Designing a nanobody against a mycobacterial polyketide cyclase

The target is a polyketide cyclase from Mycobacterium, and the sequence shown may be one domain of it. The site combines a helical stretch near the N terminus with the last helix and its tail, where hydrophobic side chains lie beside charged ones.

Target sequence: MILTADRQIAASPAAVWELLVDLDAWPKWGPTIRGARLDEPHTELGLHATGMVQTSLLVSAPFEVTEFDPGRSWAWKVAGVPATRHRVDPVGDGARVSMSVPWWAAPYLTVCSIAVRRIDAMLTGA

Starting nanobody: QVQLQESGGGLVQAGGSLRLSCAASGSTLSDHSVGWYRQAPGKQREFVAISKGDFKHNAGSVKGRFTISRDNAKNTVYLQMNSLEPEDTAVYYCNVNEGQPNYWGQGTQVTVSA

The predicted pose of the binder on its target:
């Protein structure tokens, strides 16, 4: 059972995708993220890319990208545990952004709901 | 009806600089998300930069080289492009987002020669 928070955004899918894959953007929309970096030799997010994510409590955790469909979706494990799946779909001239978690992570869905609302506000001013 | 007019494009050698302008009429830019996008021949339109209030974000490919800014008195947004590379060659578009209607300019050509 997969739980999903989503939001339709009146902005291009390319703009939404850029915010999802640019690690420098993650703290701007991700309420639990203070920063992130990729391990060498990775220079961009991609399948099997690894790195470190710093949480709101300044605790760093390793991550690995486990799914990556360019321009559409990606997912990861954090500290060896399956975490969020991120997706963008074109809808008319705009987009729908989705963030999904396993059912046992249901409380994190609130964090995902905040995240998609922040992405919308960053791109549209809503 | 919002109208957007880009200007400032042209031909420049690699390493050079250009400043693009986007003048708006029919809407007050200070209240809205304003962005720059670009499209090279045969490629999809690519995000370059966005500004909303105090928030700014640049695409990774232009970080450190491009700066978005705005002049609310002139209702104009700018893209300062430094250290230009041939890969930056594209038509650059201004975008103003007012929710469901998104407004686009007609574009300004930027050509960076080696």
């Amino acid at each position: 059972m997969i739980l999903t928070a989503d939001r339709q955004i009146a902005a291009s899918p390319a703009a939404v995708w850029e915010l999802l894959v640019d690690l420098d953007a993650w703290p701007k929309w991700g309420p639990t993220i203070r920063g992130a970096r990729l391990d060498e030799p990775h220079t961009e997010l991609g399948l099997h890319a690894t790195g470190m994510v710093q949480t709101s409590l300044l605790v760093s955790a390793p991550f690995e990208v486990t799914e990556f469909d360019p321009g559409r979706s990606w997912a990861w494990k954090v500290a060896g545990v399956p975490a969020t799946r991120h997706r963008v779909d074109p809808v008319g001239d705009g987009a729908r952004v989705s963030m999904s978690v396993p059912w046992w992570a249901a409380p994190y869905l609130t964090v995902c709901s905040i995240a998609v609302r922040r992405i919308d506000a960053m791109l549209t001013g809503a | 009806q919002v109208q957007l007019q880009e200007s400032g494009g042209g031909l420049v050698q690699a390493g050079g600089s250009l400043r693009l302008s986007c003048a708006a009429s029919g809407s007050t830019l200070s209240d809205h998300s304003v962005g720059w996008y670009r499209q090279a021949p045969g490629k999809q339109r690519e995000f370059v930069a966005i500004s909303k209030g105090d928030f700014k974000h640049n695409a990774g490919s232009v970080k450190g080289r491009f700066t978005i800014s705005r002049d609310n008195a002139k209702n104009t947004v700018y893209l300062q492009m430094n250290s230009l590379e041939p890969e930056d060659t594209a038509v650059y578009y201004c975008n103003v987002n007012e929710g469901q209607p998104n407004y686009w300019g007609q574009g300004t050509q930027v050509t960076v020669s080696a």

All structures and outcomes here come from computer models of the interface, and none is measured. Numbering runs sequentially along each chain, without an antibody scheme. Mutations are always in the nanobody, as are all residues not marked as the target's. The starting design is the first running best.

1. How does V34T+N58Y compare with the starting design? Result: It ranks worse and is dropped. V34 in CDR1 has no stable contact with the target, and N58 in CDR2 only grazes target D22. The mutant cannot be placed reliably on the target, and the old contacts do not explain the loss.

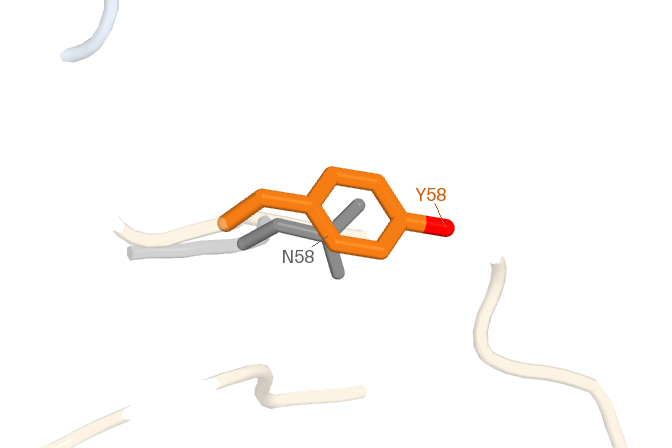
N58Y is shown with no target residue near enough to draw; close-ups have the old side chain gray, the new one orange and any target residues blue. Throughout, dashed lines are the polar contacts of just the one model drawn; the description keeps to bonds found in a majority of the models.

2. What does S33T+G99A do? Result: It makes a poorer predicted binder, so the starting design stays. S33 in CDR1 hydrogen-bonds to the backbone of target L123 and rests against target T124, while G99 in CDR3 just brushes target A10. Threonine keeps the hydroxyl but adds a methyl group that may crowd the helix end. With an uncertain new pose and two mutations, that remains an inference.

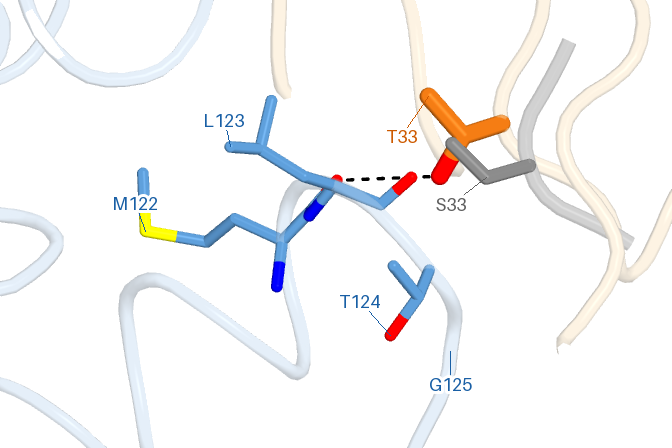
S33T is shown beside target M122, L123, T124 and G125.

3. How does H57L fare? Result: It comes out far ahead in the prediction and becomes the running best. In CDR2, H57 lies against target L19, D22 and A25 and hydrogen-bonds to target D22 and K28. Leucine gives up those bonds and settles against target E18 and L19. Nearby, F55 gains contact with target L19, framework F47 reaches target A14, and K52 bonds to the backbone of target T124, although Y37, K52 and K56 each lose a contact. A nonpolar side chain of this size probably suits the surface around target L19 better than histidine, whose polar ring is costly to take out of water.

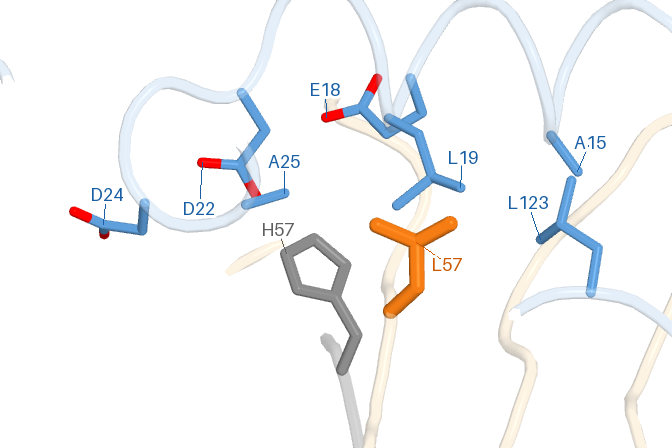
H57L is shown with target E18, L19, D22 and A25.

4. Where does S33P+K52I rank? Result: It is about level with the running best and is not kept. Proline loses the serine's hydrogen bond but lies against target L123, T124 and G125. In CDR2, I52 keeps the lysine's contact with target M122 and gives up its bonds to the backbone of target A121 and T124. F55 moves from target L19 and M122 toward target D24 and A25. The lost hydrogen bonds appear either dispensable or offset by new packing.

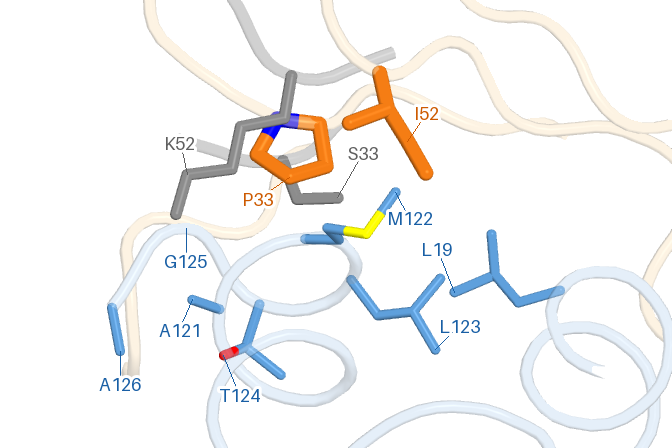
S33P+K52I is shown with target L19 and A121 through A126.

5. What follows from S33H+L57F? Result: The design ranks far worse and is discarded. H33 touches target M122 in place of the serine's partners, target L123 and T124. F57 keeps the leucine's contacts with target E18 and L19 and adds target A15. The whole nanobody shifts, drawing F47 off target A14 and A15 and bringing Y37 to the target's C-terminal end. The larger rings may not fit the earlier pose, though either could be responsible.

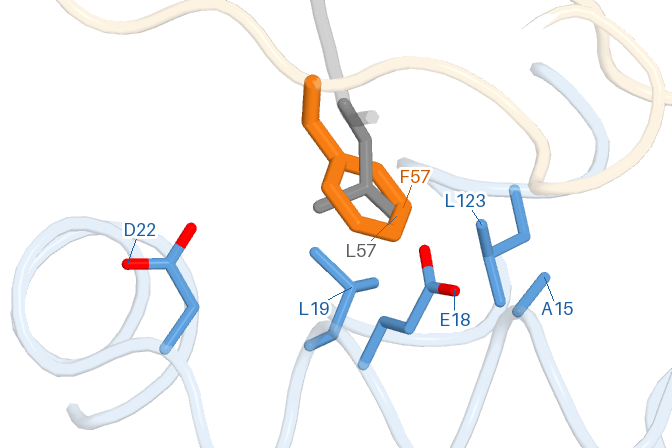
L57F is shown among target A15, E18, L19, D22 and L123.

6. What is the effect of F55L? Result: The prediction is essentially unchanged, and the running best keeps F55. At this CDR2 position, leucine meets target L19, K28 and M122 just as phenylalanine does, suggesting that hydrophobic packing is enough without an aromatic ring. Framework K63 loses its salt bridge to target D22 at no evident net cost.

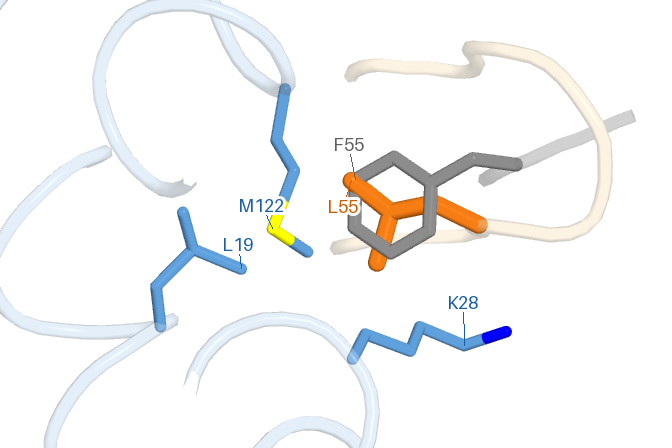
F55L is shown with target L19, K28 and M122.

7. How does F55Y+N58D compare? Result: It falls far behind in the prediction and is dropped. Y55 retains the phenylalanine's contacts, adds target A25 and hydrogen-bonds to target D22, but L57 loses its hold on target L19. D58, like the asparagine, only skims target E18. Disturbed packing at L57, or a new negative charge near the target's acidic residues, could outweigh the added bond.

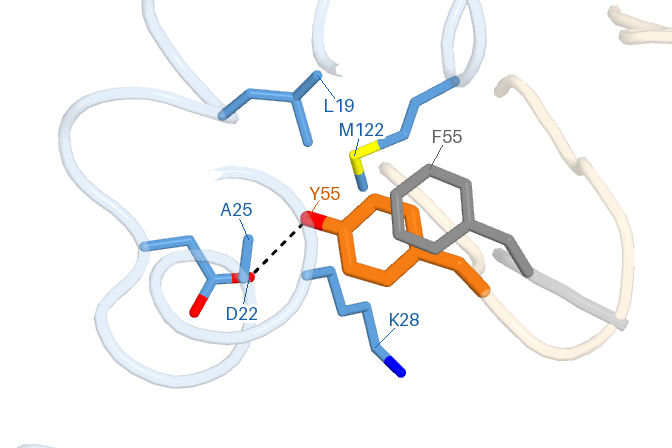
F55Y is shown with target L19, D22, A25, K28 and M122.

8. What happens with I50V+F55V? Result: This is a far poorer predicted binder, and neither mutation is kept. I50 in CDR2 lightly touches target A15 and L123, while F55 sits against target L19, K28 and M122. No dependable pose emerges for the mutant. Both side chains shrink, so they may leave the hydrophobic patch underfilled.

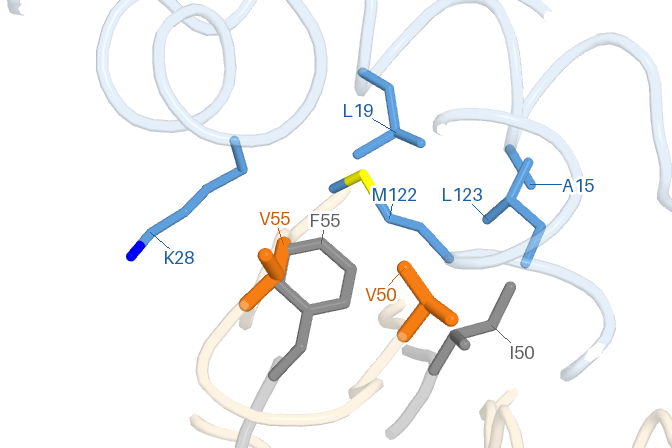
I50V+F55V is shown with target A15, L19, K28, M122 and L123.

9. Where does T28I+K52Y+N97I+G99D land? Result: It ranks far worse, leaving the running best as it is. T28 in CDR1 has no lasting contact, but K52 hydrogen-bonds to the backbone of target A121 and T124, and N97 in CDR3 to that of target A10 and G125. G99 lies at the edge of the same tail. Added bulk or charge there might disrupt the fit, but the mutant's placement is uncertain and no single mutation can be blamed.

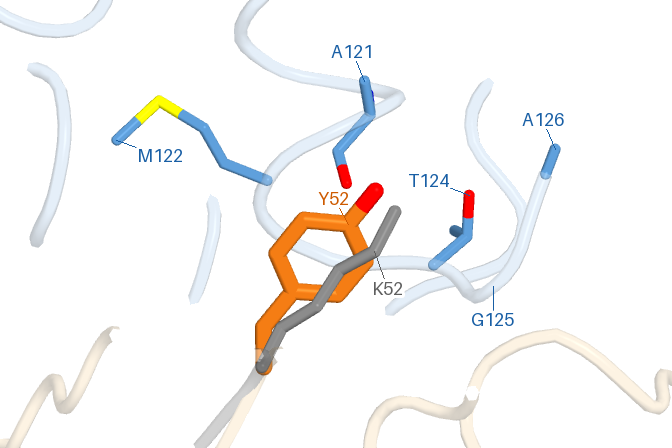
K52Y is overlaid on the earlier design's pose, beside target A121, M122 and T124.

10. What does S33I do? Result: The design comes out far behind in the prediction and is set aside. Isoleucine cannot make the serine's side-chain hydrogen bond to the backbone of target L123, and the nanobody no longer finds a reliable pose. Since proline also loses that bond in design 4 without a net penalty, the likelier trouble is a bulky, branched side chain against the helix end.

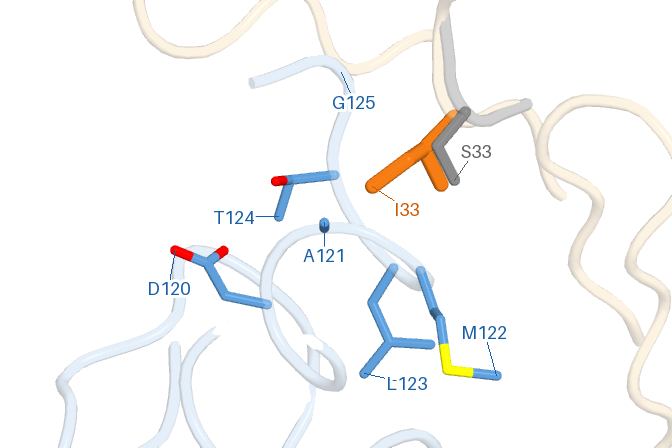
S33I is overlaid on the earlier design's pose, beside target D120 through G125.

11. How does S33P+F55L+G99A+N102Q fare? Result: It is a better predicted binder, and all four mutations join H57L in the running best. P33 trades the serine's hydrogen bond for packing along target L123, T124 and G125, and L55 keeps the phenylalanine's partners. In CDR3, A99 forms a backbone-to-backbone hydrogen bond with target T124, which glycine only grazes, while Q102 remains marginal at target A10. K52 loses its bonds to the target backbone. F55L is neutral alone and S33P belongs to a neutral pair, so the A99 bond is a plausible contributor, though no design isolates it.

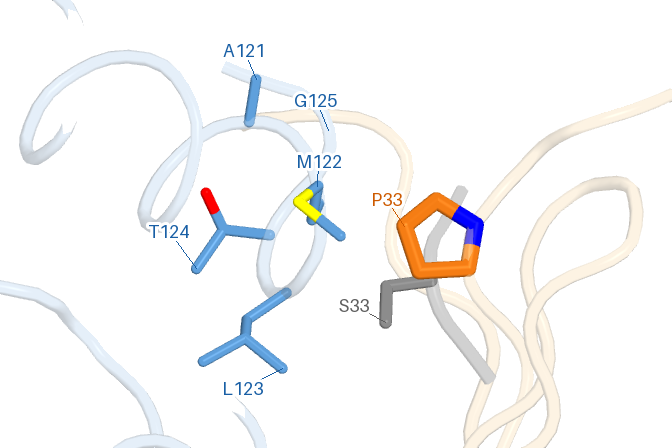
S33P is shown against target A121 through G125.

12. What comes of K52I+Q100R? Result: The design ranks better, and both mutations are carried forward. K52 now only rests against target M122, so isoleucine can keep that contact with no hydrogen bond to forfeit. In CDR3, R100 just reaches target T124, where glutamine has no steady contact. Elsewhere, Q102 bonds to the backbone of target A10, L57 gains target D22, and L55 exchanges target L19 for A25. A nonpolar neighbor may suit the methionine, but the gain cannot be assigned to one mutation.

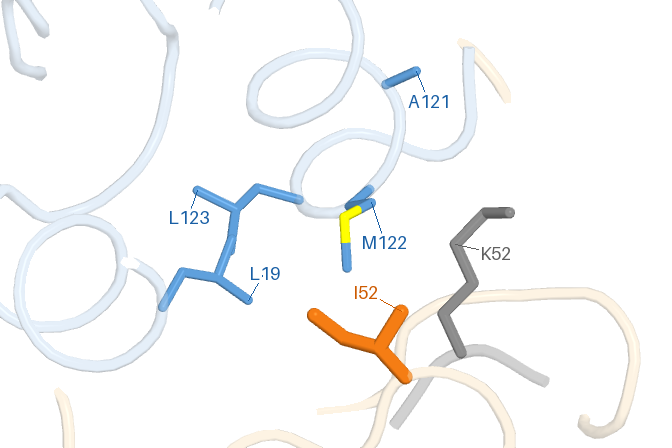
K52I is shown with target L19, A121, M122 and L123.

13. How does D54L+L55Y compare? Result: It comes out behind in the prediction and is not kept. D54 in CDR2 forms a salt bridge with target K28, whereas leucine there makes no stable contact. Y55 keeps target A25 and K28, adds target L19 and again hydrogen-bonds to target D22, which L57 stops touching. The missing charge pair is a likely cost, and tyrosine may also unsettle L57, as suspected in design 7.

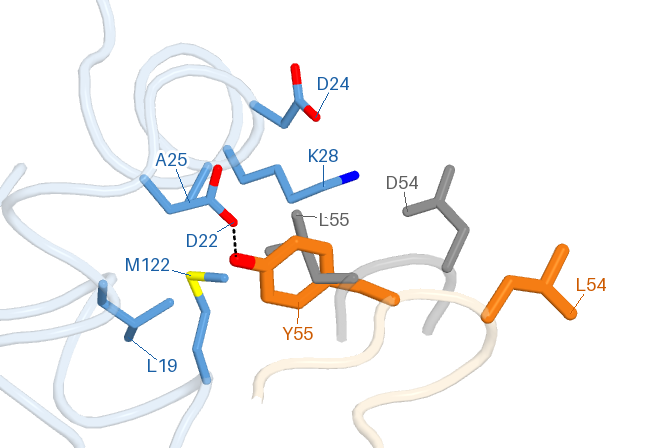
D54L+L55Y is shown with target L19, D22, A25 and K28.

14. What is the effect of E98A+P101R? Result: The design moves ahead in the prediction and becomes the running best. Both CDR3 positions remain peripheral: A98 brushes target T124, as glutamate does, along with target G125, and R101 just reaches target T124, which proline does not. The main change is at R100, which takes over the backbone bond to target T124 from A99, makes a further hydrogen bond to it and lies against target A126. Removing a proline and making the loop more positive may help it settle along the tail.

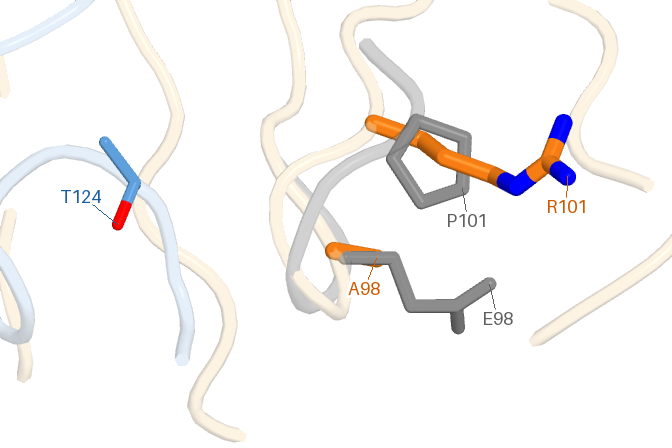
E98A+P101R is shown near target T124.

15. Where does P33K+L57F rank? Result: It ranks far worse and is discarded. P33 sits against target G125, and L57 against target E18, L19 and D22. The mutant has no trustworthy pose to compare. As in design 5, both positions receive larger side chains, so crowding is a reasonable guess, and again their effects cannot be separated.

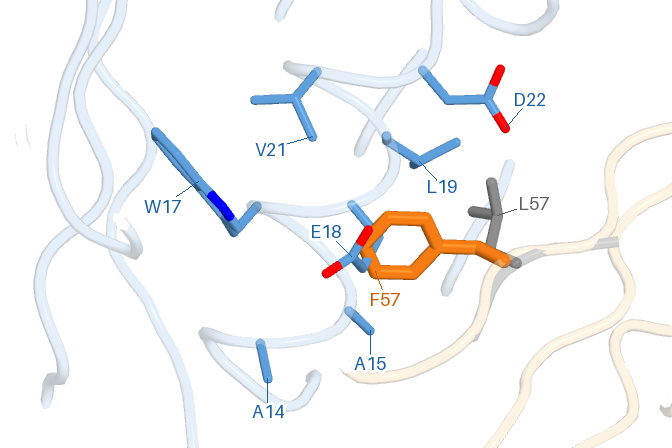
L57F is overlaid on the earlier design's pose, near target A15, E18, L19 and D22.

16. What happens with D54H+A99Y? Result: The pair gives a poorer predicted binder and is dropped. H54 loses the aspartate's salt bridge to target K28 and finds no steady replacement. Y99 preserves the backbone hydrogen bond that A99 now makes with target G125. Together with design 13, this points to the lost salt bridge as the probable cause.

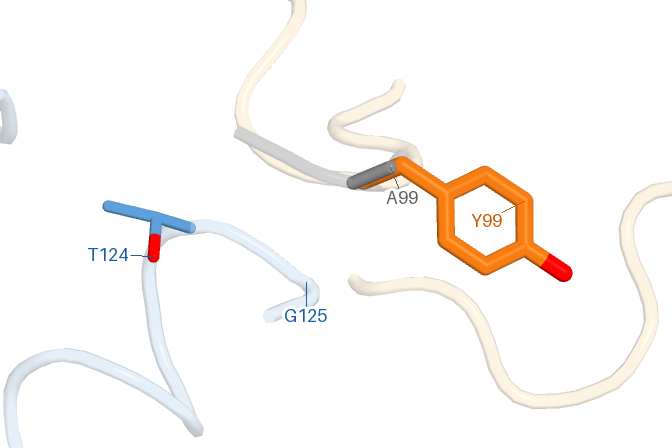
A99Y is shown beside target T124 and G125.

17. How does L57V+N97Q fare? Result: It falls behind in the prediction, and the running best stands. The shorter V57 still touches target E18 but no longer reaches target L19 or D22. Q97 keeps the asparagine's contact with target T124 and adds target L123. Lost reach at position 57 seems the likelier explanation.

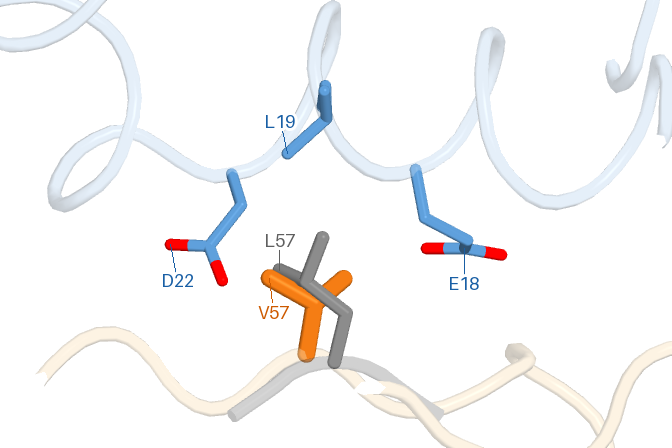
L57V is shown with target E18, L19 and D22.

18. What does A59H+R100Q do? Result: It makes a far poorer predicted binder and is not kept. Position 59 in CDR2 only grazes target E18, before and after. R100, despite lying near the like charge of target R7, forms a salt bridge with target D120, hydrogen-bonds to target T124 and rests on target A126. Glutamine retains only faint contact with the last two, and A99 loses its backbone bond to target G125. Losing the arginine probably loosens CDR3 from the tail, although H59 may contribute.

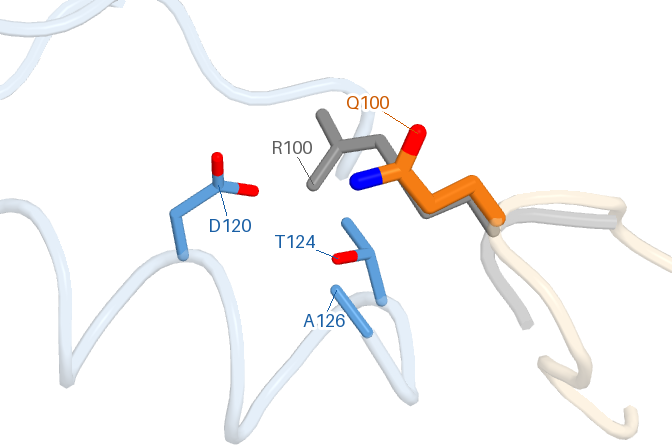
R100Q is shown with target D120, T124 and A126.

The overall best is design 14, which ranks far better than the start and has a confidently predicted interface. It carries S33P+K52I+F55L+H57L+E98A+G99A+Q100R+P101R+N102Q.

Final nanobody: QVQLQESGGGLVQAGGSLRLSCAASGSTLSDHPVGWYRQAPGKQREFVAISIGDLKLNAGSVKGRFTISRDNAKNTVYLQMNSLEPEDTAVYYCNVNAARRQYWGQGTQVTVSA

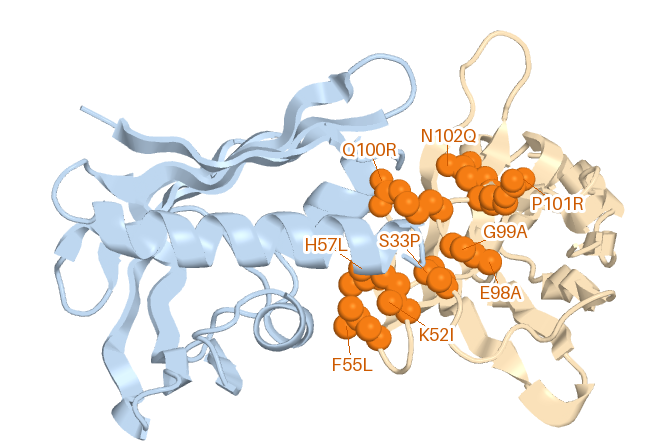
The final complex is shown with the target pale blue, the nanobody pale orange and the side chains that differ from the start as orange spheres.

Against this target, the predictions favor a CDR2 with medium-sized hydrophobic side chains. Leucine at 57, against target E18, L19 and D22, is the only gain traced to a single mutation. Leucine or phenylalanine serves at 55 beside target K28, and isoleucine fits at 52 against target M122. Framework F47 covers target A14 and A15. Beside this packing, the predictions favor aspartate at 54, paired with target K28.

At the target's C-terminal end, they favor a compact residue at 33, serine or proline, and a CDR3 that hydrogen-bonds along the backbone of target T124 and G125, with arginine at 100 reaching target D120.

The clearest thing to avoid is isoleucine at 33. Designs also rank worse with threonine, histidine or lysine at 33, phenylalanine or valine at 57, tyrosine or valine at 55, or the charge removed from 54 or 100, though each of these comes with another mutation. Overall, the predictions favor closely fitting side chains and complementary charges over extra bulk or the mere addition of a hydrogen bond.